User: The target is a DUF1476 domain-containing protein from Lichenibacterium, possibly just one domain of it. Its site is a mostly helical surface, faced by a 75-residue helical minibinder.

Target sequence: MTTFDDRERAFENLFAHDQDLAFRAQARRNRDIGLWAAGQLGQSGEAADLYASQVLMASVEKGGTEAVIAKVREDLARHGVAVSDHQIRHRMDEMLASAIDHVKHD

Starting binder: SVEEDIRRVKELVREVKEVARLAAVNPNEEVKRKAQRLLFTLKKMYVKLYDSNPKLARVVSQAVGVVAMLLHKMQ

Structure prediction before any mutation:
Amino acid sequence: MTTFDDRERAFENLFAHDQDLAFRAQARRNRDIGLWAAGQLGQSGEAADLYASQVLMASVEKGGTEAVIAKVREDLARHGVAVSDHQIRHRMDEMLASAIDHVKHD
Amino acid sequence: SVEEDIRRVKELVREVKEVARLAAVNPNEEVKRKAQRLLFTLKKMYVKLYDSNPKLARVVSQAVGVVAMLLHKMQ
Repeated sequence: MTTFDDRERAFENLFAHDQDLAFRAQARRNRDIGLWAAGQLGQSGEAADLYASQVLMASVEKGGTEAVIAKVREDLARHGVAVSDHQIRHRMDEMLASAIDHVKHD
Repeated sequence: SVEEDIRRVKELVREVKEVARLAAVNPNEEVKRKAQRLLFTLKKMYVKLYDSNPKLARVVSQAVGVVAMLLHKMQ
């Protein structure tokens, strides 16, 4: 009986290993780039937290990293801060490594 | 069906947005339980879609990450 056992085993592998941690790390990375961008926009405290939440929601609404990069670039450009998609992606990659470390040691 | 899955995911995304708003305003036990139930539903949806509709599954995975992070923060 391969189909039932294989499906259960696949389900367990997807959620028993680091799938939840990987998803959490991605969400943290998206929030962190939003906090960085908020700083570039001159925001702090609750305003920065609100902006970071908007960036995080962009990832959910539009399905990932490219939506985050586009929002951050456009918002920074509107504020007179010129940052390329490449620069934002590179910073997000560094933040992902940091986020993975963080969620693993929670 | 594909159409049904798309509709369901859009509904779940709306729930994620509402839970996030509630958690920011008043992270009480009711919000925590709502987030827990939502997380469970999202993970089941991800398993359903990851092979058959990878693009839609990617949306769900972002939602899982957000809700899991909110729950961790509300501990």

How do they fit together?

Model: The binder's third helix lies across the target's Phe23, Arg24, Leu56 and Val60. Binder Lys17 and Lys43 form salt bridges with target Glu61 and Asp20, respectively. All structures and binding outcomes here are computed, not measured. Each mutant is compared with the reference, the best binder so far.

User: What does K43F+V66A+A68D do?

Model: The modelled interaction gets much weaker, with no reliable pose. The substitutions remove the charge pairing with target Asp20, shrink a side chain touching target Leu56, Met57 and Val60, and put an acid beside target Arg24. Their effects can't be separated here.

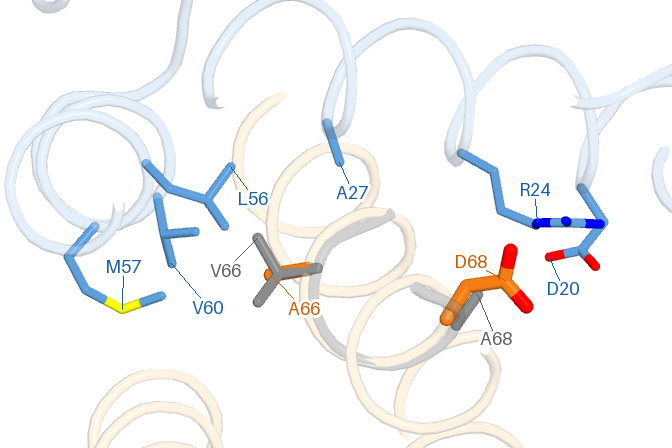
V66A and A68D on the earlier pose near target Arg24, Leu56 and Val60, with old side chains gray, new ones orange and target residues blue. Dashes in these pictures mark polar contacts in a single prediction; a bond that most other predictions lack is treated as absent in the text.

User: And K43R+G65L?

Model: This is expected to be a far weaker binder, and its placement is uncertain. Arginine keeps the positive charge, while leucine adds bulk where binder Gly65 grazes target Phe23, Arg24 and Ala27. Crowding is plausible, but either substitution could be responsible.

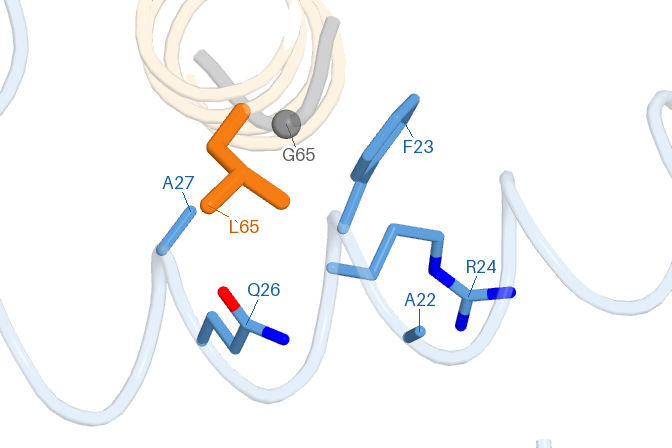
G65L beside target Phe23, Arg24 and Ala27.

User: What about H72S?

Model: Predicted binding is about the same, so the reference stays. Binder His72 rests against target Arg24 and hydrogen-bonds to Asp106; serine hardly reaches either. Binder Met69 gains contact with target Arg31, which may compensate.

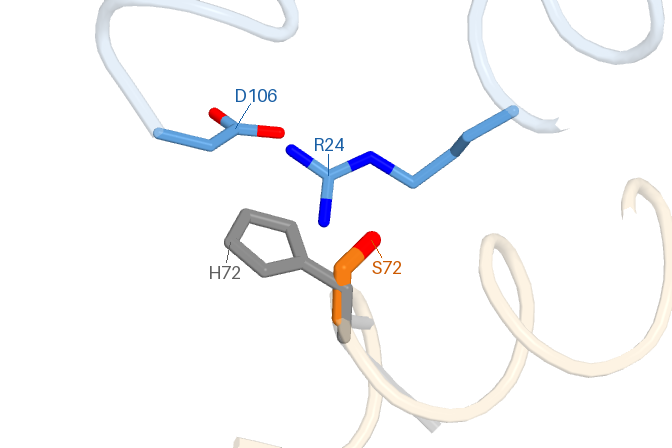
H72S with target Arg24 and Asp106.

User: Does M45F matter?

Model: The modelled interaction is essentially unchanged. Neither side chain at this position in the binder's second helix makes lasting contact with the target.

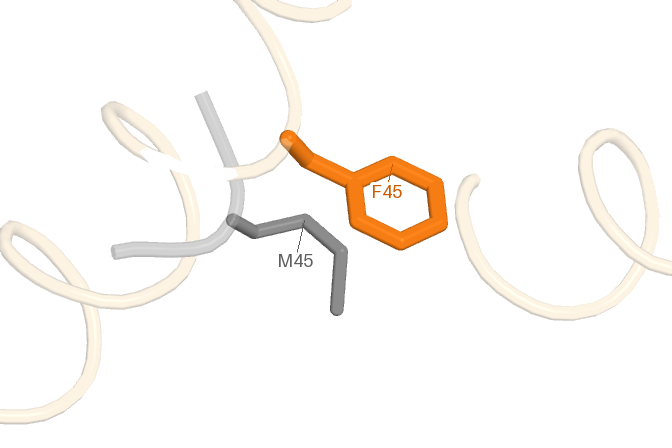
M45F, with no target residue close enough to draw.

User: How does Q62S+G65W fare?

Model: It is computed to be unfavorable, and no dependable pose emerges. Serine shortens binder Gln62, which lies against target Ser59, Val60 and Gly64, while tryptophan may be too large for the glycine's space.

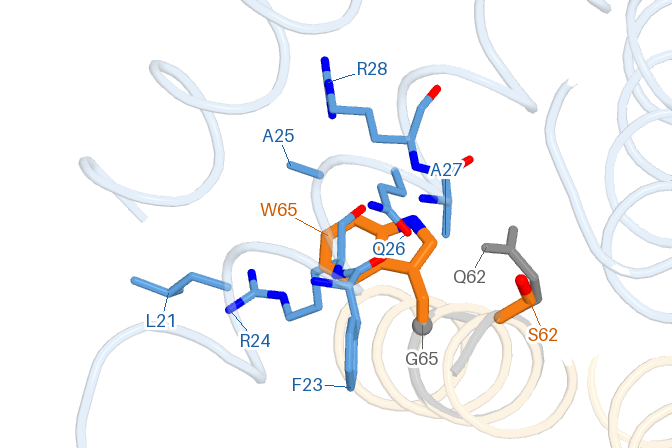
Q62S+G65W on the earlier pose, near target Phe23, Arg24 and Ala27.

User: What happens with V59K?

Model: The modelled interaction gets stronger, and this mutant becomes the reference. Binder Val59 only brushes target Val60 and Gly63. The longer lysine hydrogen-bonds to the backbone of target Glu61, which probably explains the gain.

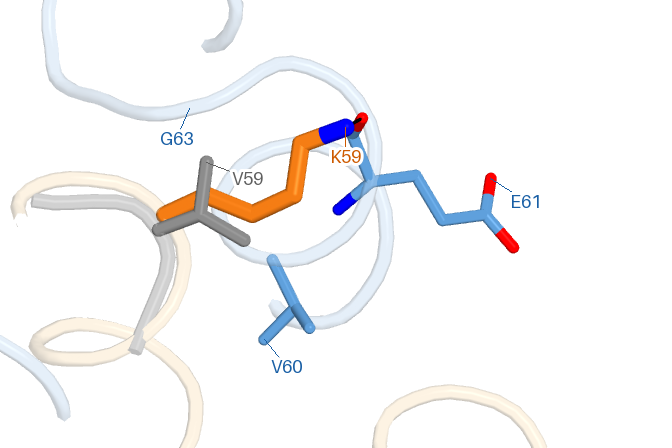
V59K near target Val60, Glu61 and Gly63.

User: And G65F alone?

Model: A weaker binder is expected. The pose changes, with phenylalanine meeting target Ala16 and Asp20 instead of the glycine's neighbors, Phe23, Arg24 and Ala27. That suggests the original arrangement has no room for a large side chain here.

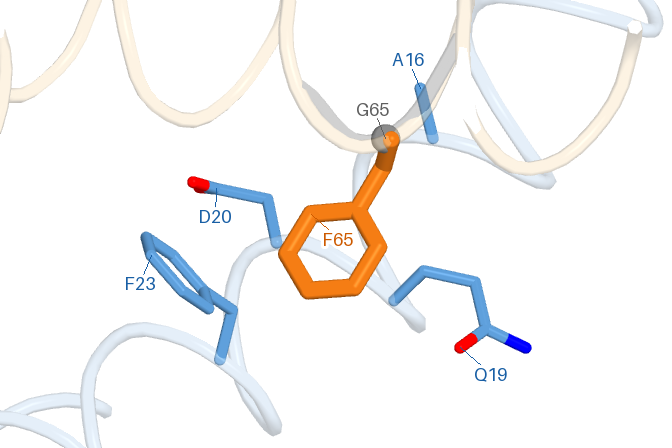
G65F with target Ala16 and Asp20, the old binder overlaid on the new pose.

User: What about K43F by itself?

Model: It is computed to be highly unfavorable, leaving no trustworthy pose. Phenylalanine cannot replace the lysine's salt bridge to target Asp20, so that pairing appears important.

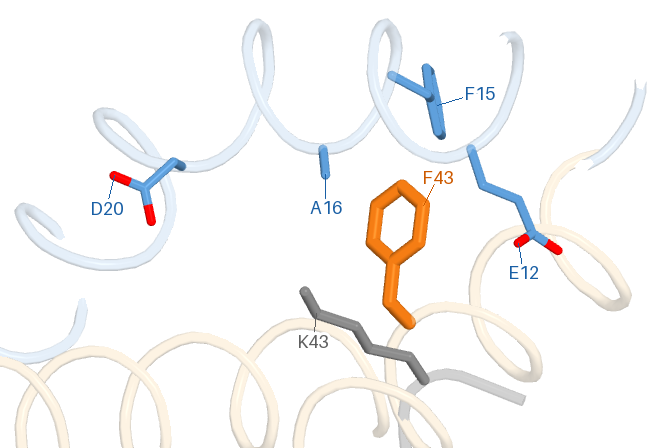
K43F near target Phe15, Ala16 and Asp20.

User: And K43D?

Model: The modelled interaction again gets much weaker, without a settled pose. Aspartate removes the same salt bridge and would probably repel target Asp20.

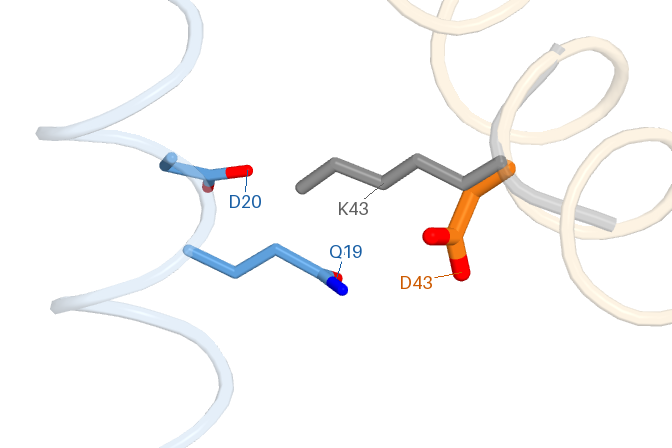
K43D on the earlier pose, near target Gln19 and Asp20.

User: What does R58T do?

Model: Predicted binding hardly moves, and the reference stays. Both arginine and threonine merely skim target Gly63, so there seems little to gain or lose.

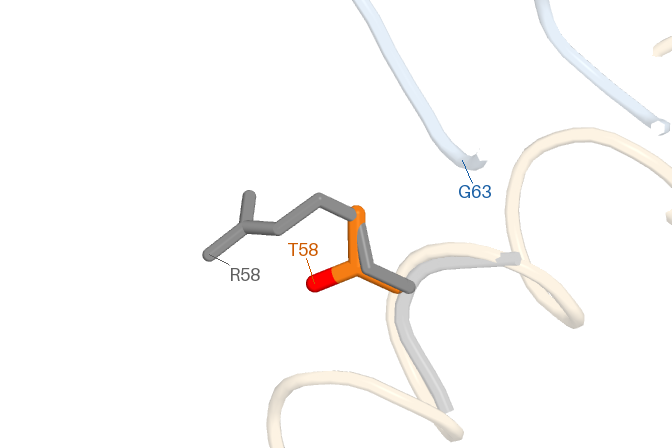
R58T beside target Gly63.

User: How about K17R+M69E?

Model: This is expected to be a much stronger binder, and it becomes the reference. Binder Glu69 keeps methionine's contacts with target Ala27 and Arg28 and adds salt bridges to Arg24, Arg28 and Arg31. Binder Arg17 retains the bridge to target Glu61 and now lies against Met57.

The binder's first helix also gains contacts, including a hydrogen bond from its Ala20 backbone to target Ser53, though binder Lys59 loses its hydrogen bond. An acid suits that arginine cluster, but neither substitution is tested alone.

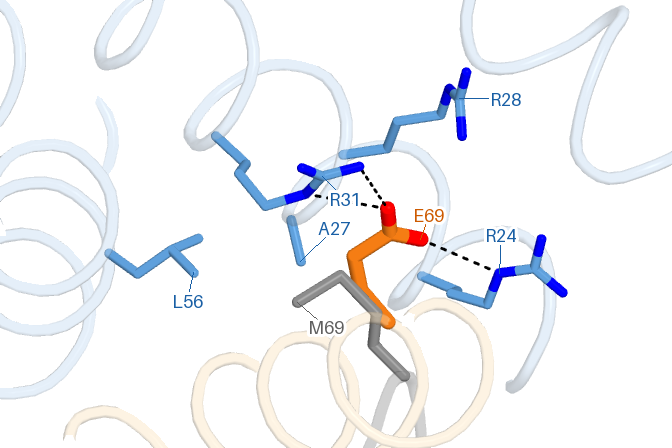
M69E among target Arg24, Arg28 and Arg31.

User: What comes of A68L?

Model: The modelled interaction gets much weaker. Alanine touches target Arg24, and leucine reaches Asp20 too, but the binder's first helix loses contacts with target Asp49, Ser53 and Met57. The extra bulk may tilt the binder, and regaining its Lys59 hydrogen bond doesn't make up the loss.

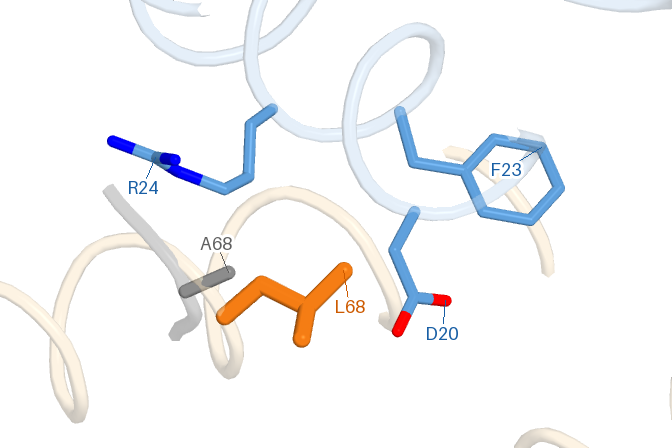
A68L beside target Asp20, Phe23 and Arg24.

User: And A20Y+Q62S+A68D?

Model: The combination is computed to be unfavorable, and the binder sits differently. Its position 20 loses target Ser53 and Met57, Ser62 trades target Val60 for a hydrogen bond to Asp20, and Asp68 leaves target Arg24, just grazing Gln19. Enlarging two close-fitting alanines may cause the shift.

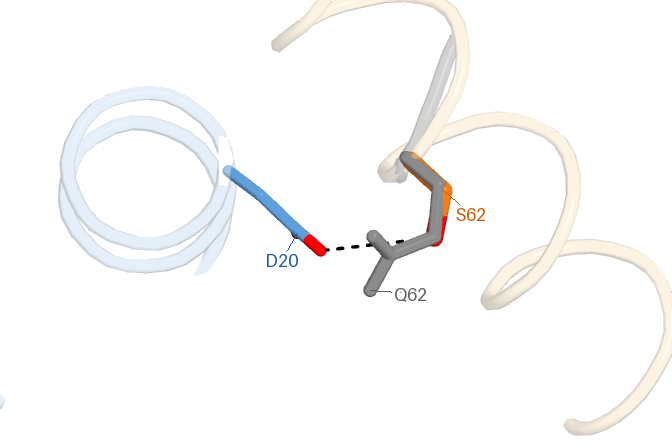
Q62S with target Asp20, the old binder overlaid on the new pose.

User: What about A24S+K43R+L70I?

Model: A far weaker binder is expected. Binder Arg43 still pairs with target Asp20, but Ser24 loses the alanine's contacts with target Asp49 and Leu50, and Ile70 loses target Leu56. Binder Ala20 and Val25 also lose contacts. The first helix seems to loosen, though no single substitution can be blamed.

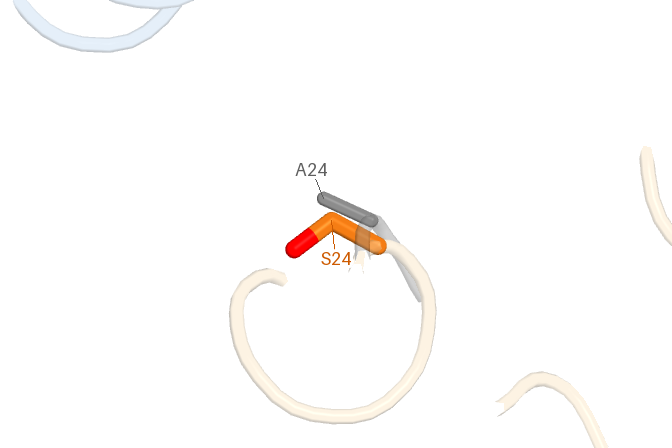
A24S, the old binder overlaid on the new pose, with no target residue close enough to draw.

User: How does Q62R+A63G+K73L fare?

Model: The modelled interaction gets stronger, making this the reference. Binder Arg62 keeps glutamine's contact with target Val60, reaches Gly63, and hydrogen-bonds to the backbone of Ser59 and Val60. Binder Gly63, like the alanine, scarcely meets the target. Binder Leu73 settles against target Arg31, which the like-charged lysine only brushed.

Together these apparently outweigh the losses, which include binder Glu69's bridge to target Arg31 and binder Leu70's contact with target Leu56.

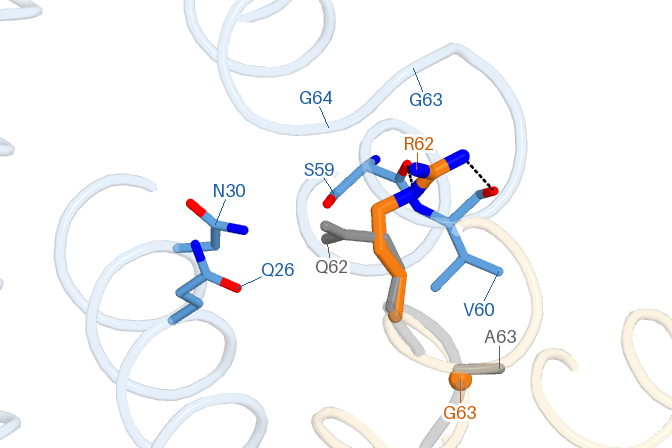
Q62R and A63G near target Ser59, Val60 and Gly63.

User: What does V25K+H72W+L73D do?

Model: It is computed to be strongly unfavorable. Binder Trp72 preserves histidine's contacts, and Asp73 turns the contact with target Arg31 into a salt bridge. However, binder Lys25 loses valine's fit against target Glu46 and Leu50, and the hydrogen bond to target Ser53 disappears. Disturbing the first helix may be the cost.

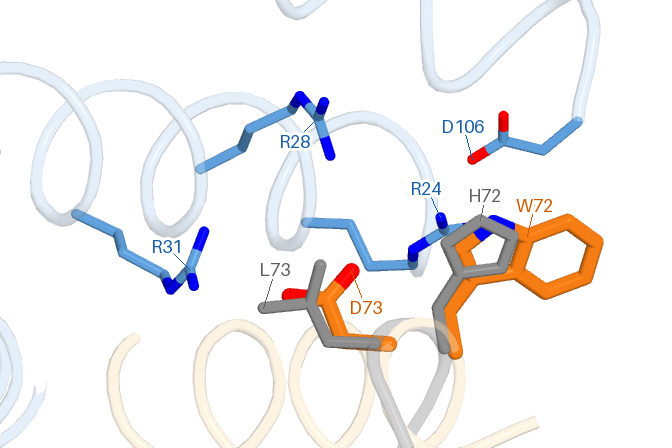
H72W and L73D with target Arg24, Arg31 and Asp106.

User: And A68L+L73K?

Model: This is expected to be a weaker binder, in a different pose. Binder Leu68 meets target Gln19 instead of Arg24, while Lys73 leaves target Arg31 to pair with Glu12. Crowding at 68 and repulsion at 73 could both contribute.

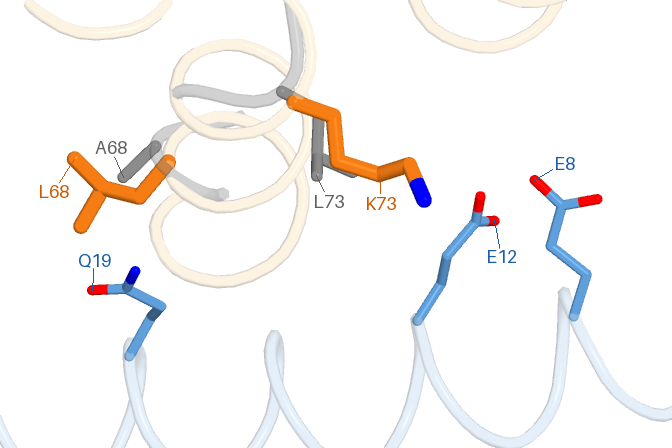
A68L and L73K with target Glu12 and Gln19, the old binder overlaid on the new pose.

User: Which design is best overall?

Model: The one carrying K17R+V59K+Q62R+A63G+M69E+K73L. It is expected to be a much stronger binder than the start, and its interface is predicted with confidence.

Final binder: SVEEDIRRVKELVREVREVARLAAVNPNEEVKRKAQRLLFTLKKMYVKLYDSNPKLARKVSRGVGVVAELLHLMQ

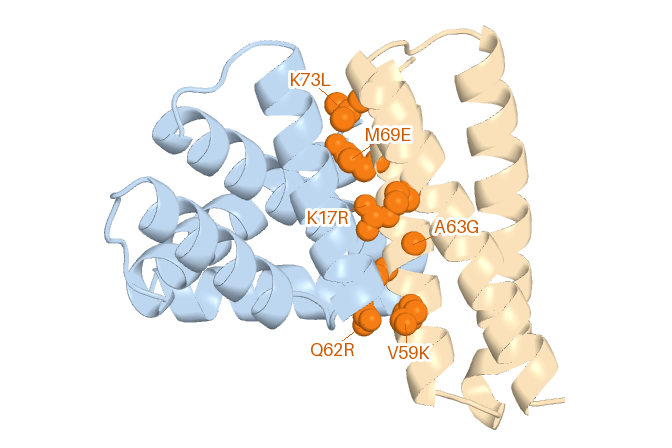
The final complex, with the target pale blue, the binder pale orange and side chains that differ from the start as orange spheres.

User: So what does this target want from a binder?

Model: The predictions favor matched charges around a close-fitting, largely nonpolar center. On the binder, that means lysine at 43 for target Asp20, arginine at 17 for target Glu61, and glutamate at 69 for target Arg24 and Arg28. Arginine at 62 reaches the target backbone, and leucine at 73 covers target Arg31. The choices at 17, 62, 69 and 73 are supported only in combination. Lysine at 59 helps by itself, although its hydrogen bond doesn't persist.

In the center, binder Tyr46, Ser61 and Val64 surround target Phe23, while binder Val13, Val16 and Val66 cover the target's Leu56, Met57 and Val60 patch. Small, nonpolar binder Ala20, Ala24 and Val25 sit against the target helix running from Glu46 to Ser53.

The predictions argue against bulk at binder Gly65 or Ala68, losing the positive charge at 43, and, less directly, larger or more polar residues at 20, 24 and 25. Binder positions 45, 58 and 72 each tolerate a substitution. A new contact seems worthwhile only when the rest of the binder stays seated.